Substitutions in a nanobody against nitrogen regulatory protein P-II

The target is nitrogen regulatory protein P-II from the Terrabacteria group: MKKMTKIEIITRPEKLEALKEALNKIGVTGMTVTQVLGYGLQKGHREVYRGSEYTVNLVPKVKVEIVVCEVPVEKVIDTAKTVCRTGNVGDGKIFVYGIDNAVRIRTGEEGDSAIIDPADFHVLNS

The starting nanobody, numbered sequentially rather than by an antibody scheme, is: QVQLQESGGGLVQAGGSLRLSCAASGNISSIDEMGWYRQAPGKEREFVAAILSTGVANYADSVKGRFTISRDNAKNTVYLQMNSLKPEDTAVYYCASNFTKYWGQGTQVTVSS

Backbone model:
């Protein structure tokens, strides 16, 4: 059974479509997207921290969750880093988790079988 | 263990174009991400553009629509086509790979008004 890894990408909402396309190119076909609010520092407002002014606000973000076993984790991370970067505060973070098990509800398949798509499955989803 | 060599910098008039090249050598099998950064005098080095071997690219907002990054995977070379250049584009341009793990020596781009 291949090791399963969950990758959670929290980033700017406007990056979502480019991220989806880029991840699809490397073989990621399943993802869950949630709209979230991120708490963080922003420049140019009245909170002074170590000589710089910052605003602390909740800012709209998206959370993209992916589980992989065949697509290399580092390739997912590198893709997300490349696509989501602007160079500015608020580009987001990527969290990586080990997964003990996965279960496909429709079939009862467990482990990596539950997350691997059949070879021609893309015809139905493209 | 990756070496990067930039070329193509120079002096150009505002509104002009330049094309930068960066050839990678050494342990090239470890390279997927390649990109360009720039540093103007008295400023911090800033992101310009990056590209993956799949062709997926991203750009800093300040250069979108004017600069194009591309790559030749067979030659392990990345290119930055810079059009509609402005004096504020004046900087030393650095090639980087593996998310800034490896850096080239830099090439000067000067845009005169």

All structures and outcomes here are computed rather than measured, and real binding may differ.

1. V56T changes a CDR2 valine that rests against Ala22 in a target helix. There is reason to expect that it strengthens binding, and the variant becomes the current lead. Thr56 only grazes target Ala22, Lys25 and Val83. Threonine keeps the branched shape of valine but trades a methyl for a hydroxyl, which may suit a partly exposed position.

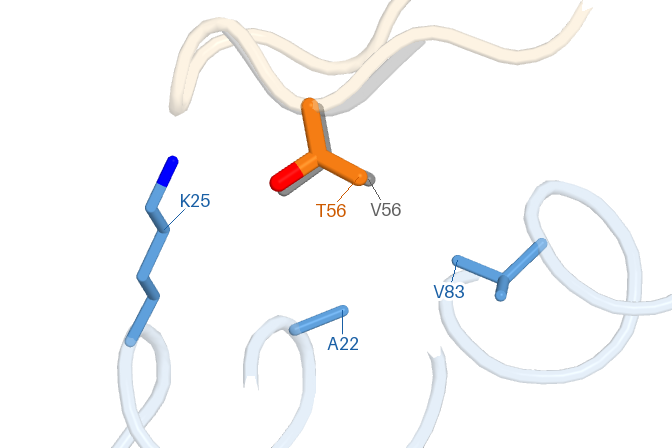
V56T near target Ala22, Lys25 and Val83, with the old side chain gray, the new one orange and the target residues blue. In every panel, a dashed line is a polar contact in that particular model; the text follows the consensus of the predictions, so the two can differ.

2. N58L replaces a CDR2 asparagine that hydrogen-bonds to target Lys15 and to the backbone of target Thr82, Val83 and Arg85. Probably, going by the prediction, it leaves the nanobody binding far less tightly, and it is dropped. The variant cannot be placed reliably on the target. Leucine is similar in size but has no amide, so the lost hydrogen bonds are the likely cause.

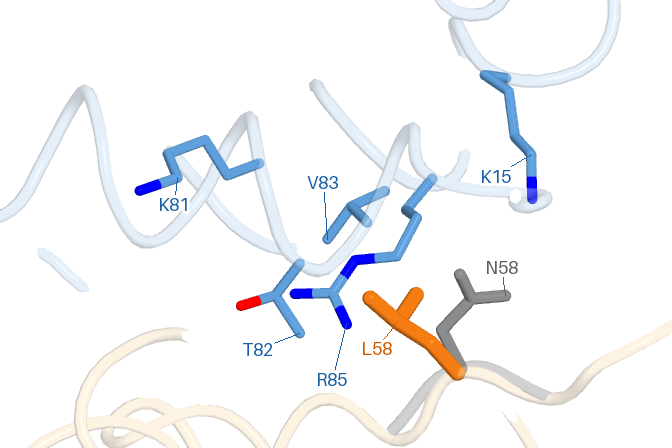
N58L, laid onto the earlier design's pose, with target Lys15, Thr82, Val83 and Arg85.

3. E33Y/N58V alters the same asparagine along with Glu33 in CDR1, which forms a salt bridge with target Arg85. Modelled with the target, the variant is seemingly a much weaker binder, and the current lead stands. No dependable binding geometry emerges. Tyrosine lacks the charge for the salt bridge and a valine side chain cannot hydrogen-bond, so either loss could be responsible.

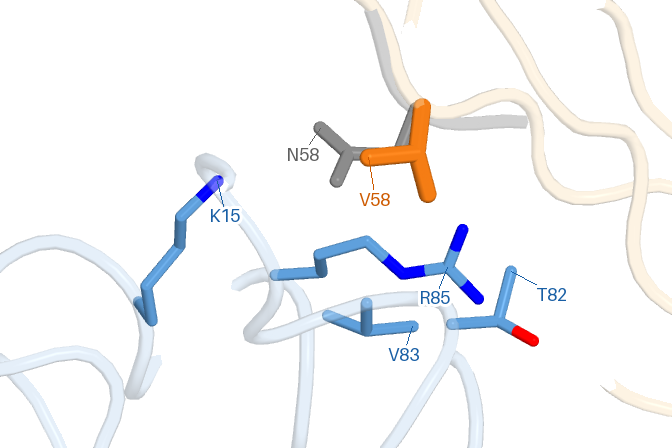
N58V, laid onto the earlier design's pose, with target Lys15, Thr82, Val83 and Arg85.

4. L52A/S53T changes two CDR2 neighbours: Leu52, which lies against target Thr79 and Thr82, and Ser53, which brushes target Lys75. This pair is predicted to make binding far looser and is set aside. The new contacts are uncertain. Shortening leucine to alanine plausibly leaves a gap against the target helix, although this trial cannot separate the two substitutions.

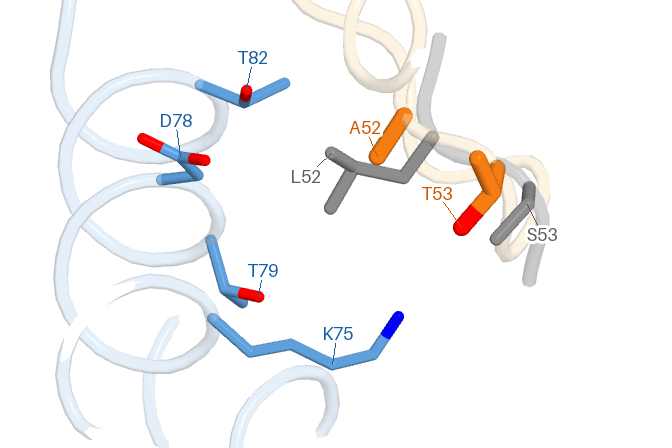
L52A/S53T with target Lys75, Asp78, Thr79 and Thr82.

5. E33V/N58S again replaces the glutamate paired with target Arg85 and the asparagine bonded to target Lys15 and the nearby backbone. With these substitutions, the binder is expected to hold the target much less firmly, and neither is kept. Its position on the target is unresolved. Serine is polar but may be too short to stand in for asparagine, and the missing salt bridge may also matter.

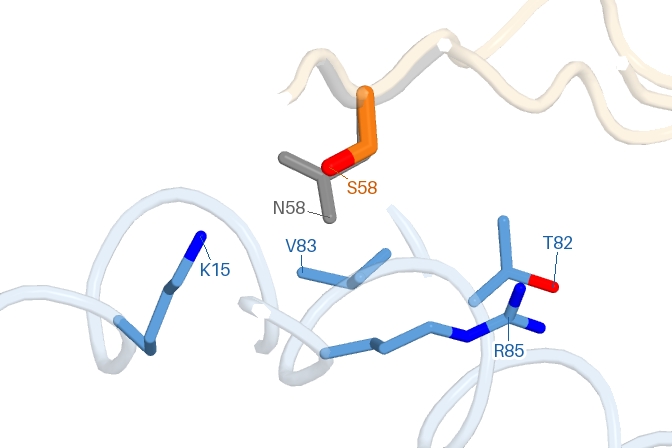
N58S, laid onto the earlier design's pose, with target Lys15, Thr82, Val83 and Arg85.

6. S53T/N98D changes the serine that brushes target Lys75 and a CDR3 asparagine with no lasting target contact. There is reason to expect stronger binding, and both substitutions join V56T in the current lead. Thr53 still only skims Lys75, and Asp98 finds no steady partner. Elsewhere, binder Thr54 settles against target Lys25, and binder Lys64 is no longer near the like charge of target Lys15. A small shift in seating may explain the gain, which cannot be assigned to either substitution alone. The tolerance of Thr53 here points to L52A as the likelier problem in trial 4.

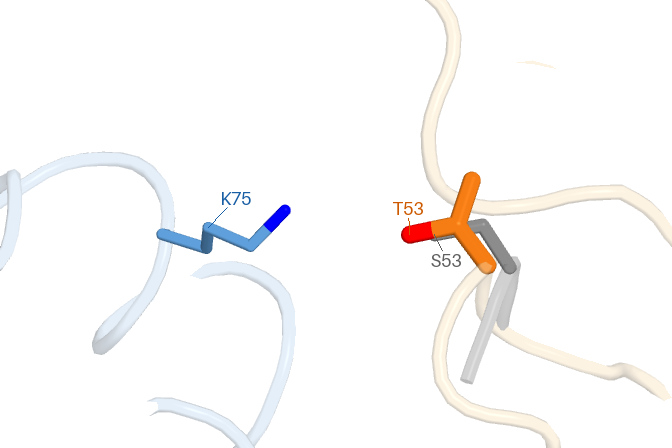
S53T with target Lys75.

7. A50S adds a hydroxyl to a CDR2 alanine in faint contact with target Thr82. It probably leaves the modelled binder less tightly bound, so alanine stays. Ser50 meets Thr82 just as faintly, and the contacts do not explain the loss.

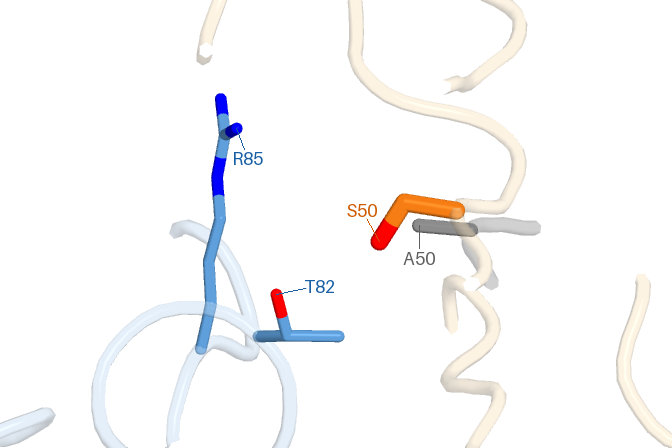
A50S with target Thr82 and Arg85.

8. F99R replaces a CDR3 phenylalanine that lies across target Asp78, Lys81 and Thr82. The modelled variant appears to be a far weaker binder and is discarded. It has no well-defined placement. Although arginine could in principle pair with target Asp78, it gives up the aromatic ring and may bring positive charge too near target Lys81 and Arg85.

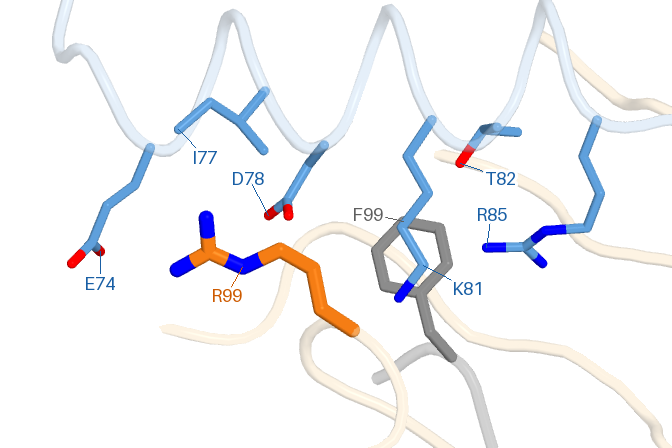
F99R with target Glu74, Ile77, Asp78, Lys81, Thr82 and Arg85.

9. T54S removes a methyl from the CDR2 threonine resting on target Lys25. On this binder, the substitution is predicted to tighten binding, and it enters the current lead. Ser54 makes only glancing contact with target Lys25 and Ile26, but binder Asp32 and Leu52 now press against target Asp78, and binder Thr53 hydrogen-bonds to target Lys75. The smaller side chain may let the loops sit closer to the helix bearing those two target residues.

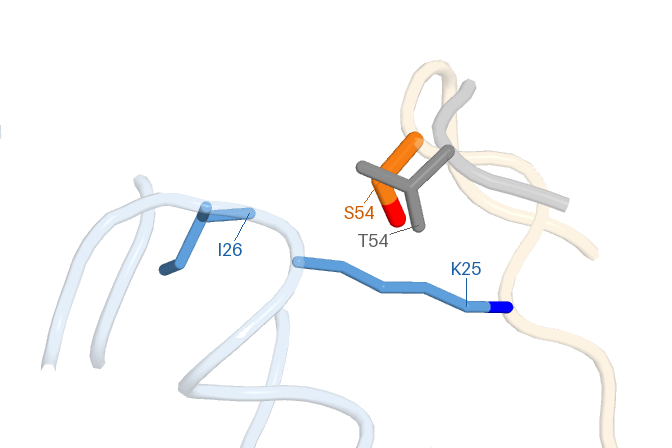
T54S with target Lys25 and Ile26.

10. F99E puts a carboxylate in place of the ring that now covers target Asp78 and Lys81. With it, the binder is computed to hold the target far less firmly, and Phe99 is retained. The complex is too uncertain to assign contacts. Since both charges fare badly here, loss of the ring's broad nonpolar surface is a simpler explanation than repulsion alone.

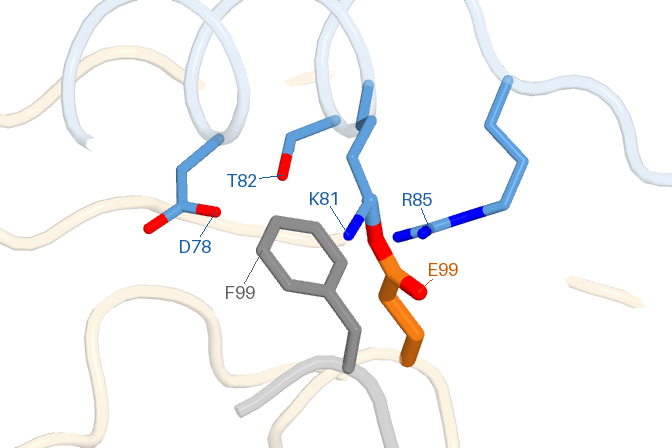
F99E with target Asp78, Lys81, Thr82 and Arg85.

11. L52M/S54D changes the leucine seated on target Asp78, Thr79 and Thr82 and the serine beside target Lys25 and Ile26. Probably the pair leaves binding much looser, as modelled, and the current lead is unchanged. No reliable arrangement is found. Flexible methionine may fit less well than branched leucine, or aspartate may be costly to shield from water despite the nearby lysine.

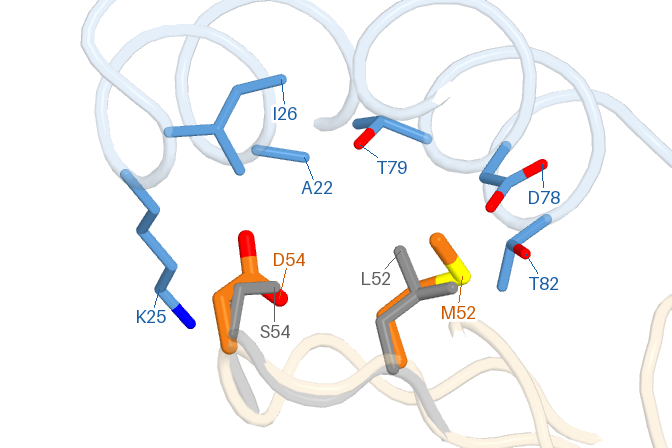
L52M/S54D, laid onto the earlier design's pose, with target Lys25, Ile26, Asp78, Thr79 and Thr82.

12. L52Q/F99H puts polar side chains in place of two that together cover target Asp78, Thr79, Lys81 and Thr82. Modelled in the complex, the variant is seemingly a much weaker binder, and it is not adopted. Yet Gln52 hydrogen-bonds to target Thr79, His99 to target Asp78 and Arg85, and both still lie against the helix. Binder Glu33 also gains a hydrogen bond to target Thr82 and a salt bridge with Arg85, while binder Asp32 loses its packing on target Lys75 and Asp78. Polar groups must shed water to pair up, and the new bonds may not repay that cost or replace the lost nonpolar surface.

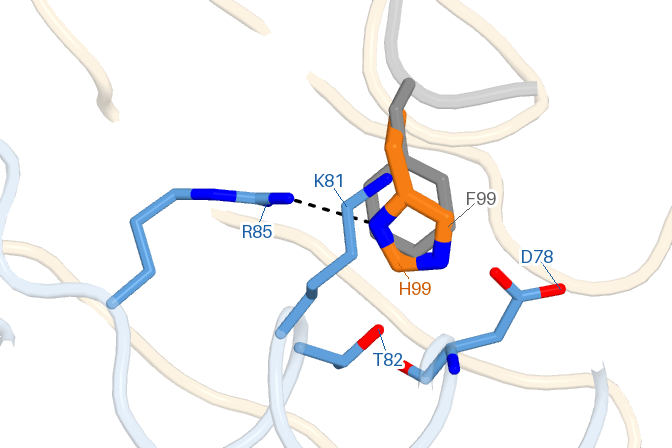
F99H with target Asp78, Lys81, Thr82 and Arg85.

13. N58R replaces the asparagine that, in the current lead, rests on target Thr82 and hydrogen-bonds to the backbone of Thr82 and Arg85. For this substitution the prediction is far looser binding, so Asn58 remains. The variant finds no convincing position. Arginine can donate hydrogen bonds but is probably too long, and together with N58L it suggests that the site needs both compact size and polarity.

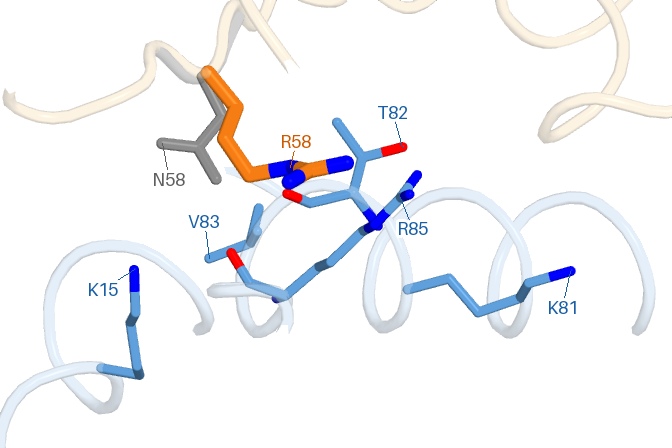
N58R, laid onto the earlier design's pose, with target Lys15, Lys81, Thr82, Val83 and Arg85.

14. D32Y changes a CDR1 aspartate that sits against target Lys75 and Asp78, forming a salt bridge with the first and facing the like charge of the second. With tyrosine, the binder is expected to hold the target much less firmly, and the substitution is dropped. Its contacts cannot be established. The bulky ring may crowd the helix, in addition to removing the salt bridge.

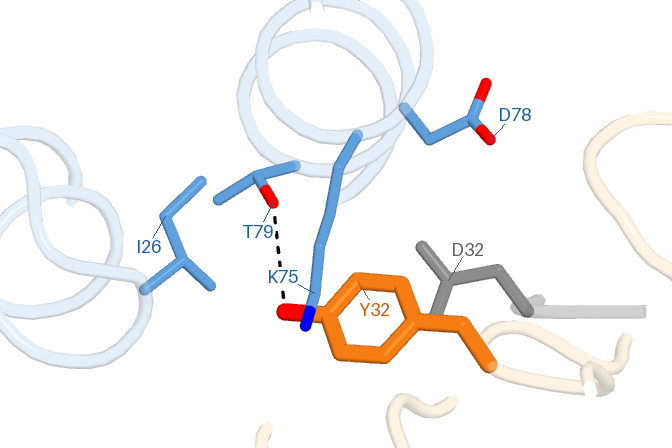
D32Y with target Ile26, Lys75, Asp78 and Thr79.

15. D32N/A57T neutralizes that aspartate beside target Lys75 and Asp78 and enlarges a CDR2 alanine with no persistent target contact. There is reason to expect binding that is neither stronger nor weaker, and the current lead is kept. Asn32 hydrogen-bonds to Asp78, while Thr57 gains no steady contact. Target Lys75 loses both its salt bridge and its hydrogen bond to binder Thr53. Relief of the repulsion may roughly balance those losses.

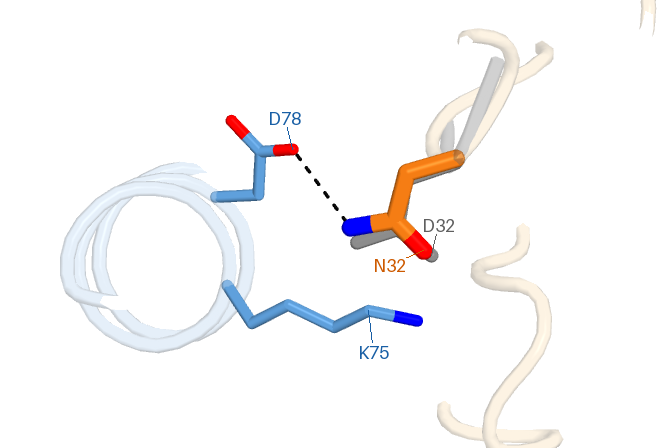
D32N with target Lys75 and Asp78.

16. A50S/F99W changes the alanine that grazes target Thr82 and the phenylalanine on target Asp78 and Lys81. The pair probably leaves the binder far less tightly bound in the computed complex, and it is not carried forward. Trp99 spreads over target Asp78, Lys81, Thr82 and Arg85, and Ser50 lightly meets the last two. However, binder Tyr37 loses its packing on Arg85, as does binder Asp32 on target Lys75. The larger ring may displace other contacts, but A50S is unfavorable alone, so the share due to tryptophan is unknown.

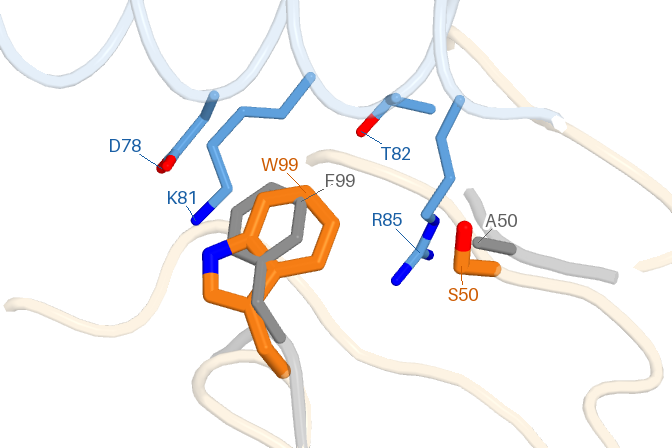
A50S/F99W with target Asp78, Lys81, Thr82 and Arg85.

17. D32G/F99Y removes the side chain paired with target Lys75 and adds a hydroxyl to the ring on target Asp78 and Lys81. The modelled variant appears to be a far weaker binder, and the current lead stands. No trustworthy complex is obtained. Glycine may loosen CDR1 as well as forfeit its contacts, or the hydroxyl may fit poorly; the trial does not distinguish these causes.

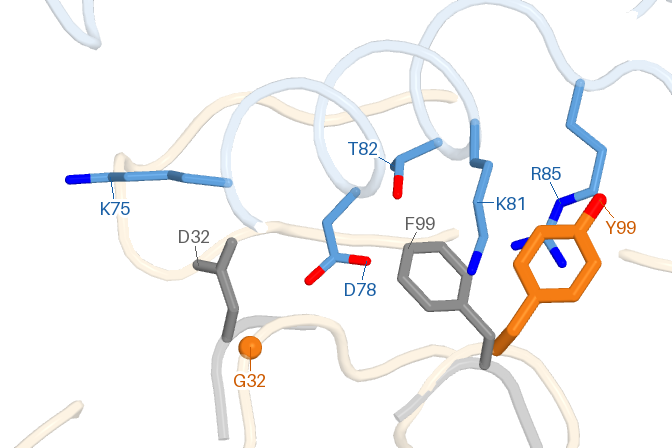
D32G/F99Y with target Lys75, Asp78, Lys81, Thr82 and Arg85.

The best design overall is the lead from trial 9, carrying S53T/T54S/V56T/N98D. It is predicted to bind far better than the starting nanobody, with moderate confidence in the modelled interface.

Its sequence is: QVQLQESGGGLVQAGGSLRLSCAASGNISSIDEMGWYRQAPGKEREFVAAILTSGTANYADSVKGRFTISRDNAKNTVYLQMNSLKPEDTAVYYCASDFTKYWGQGTQVTVSS

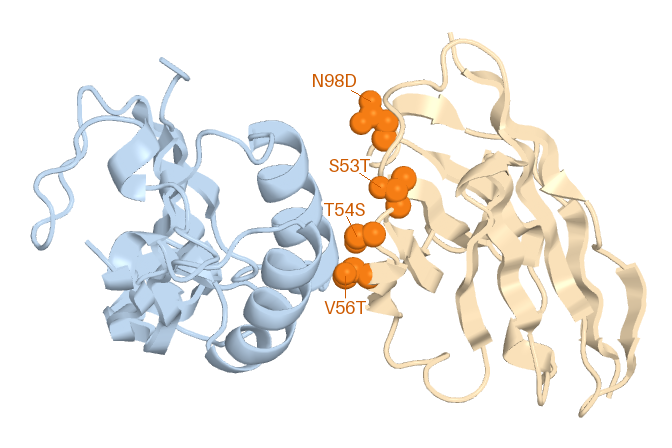
The final complex, with the target pale blue, the binder pale orange and the side chains that differ from the start as orange spheres.

The predictions favor a binder that covers the target helix from Lys75 to Val83 with closely fitting nonpolar side chains and secures the adjoining Arg85 with hydrogen bonds. Binder Leu52 and Phe99 supply the nonpolar surface, one branched and one aromatic. The compact amide of binder Asn58 bonds to the target backbone at Thr82 and Arg85. Framework Tyr37, which is never varied, both rests on and hydrogen-bonds to that arginine.

Around this core, the predictions favor small polar residues on the binder: Thr53 bonded to target Lys75, Ser54 near target Lys25, and Thr56 against target Ala22. Binder position 32 suits aspartate and apparently tolerates asparagine, and position 50 prefers alanine to serine. Binder Asp98 accompanies a gain but has no demonstrated role of its own.

The changes to avoid are a charge at binder position 99, a nonpolar or long side chain at 58, and a bulky ring at 32. Every variant that alters Leu52, Asn58 or Phe99 is predicted to bind far more weakly, even one that adds hydrogen bonds, although Leu52 is only ever changed alongside another residue. The predicted gains come from conservative substitutions that leave these three in place.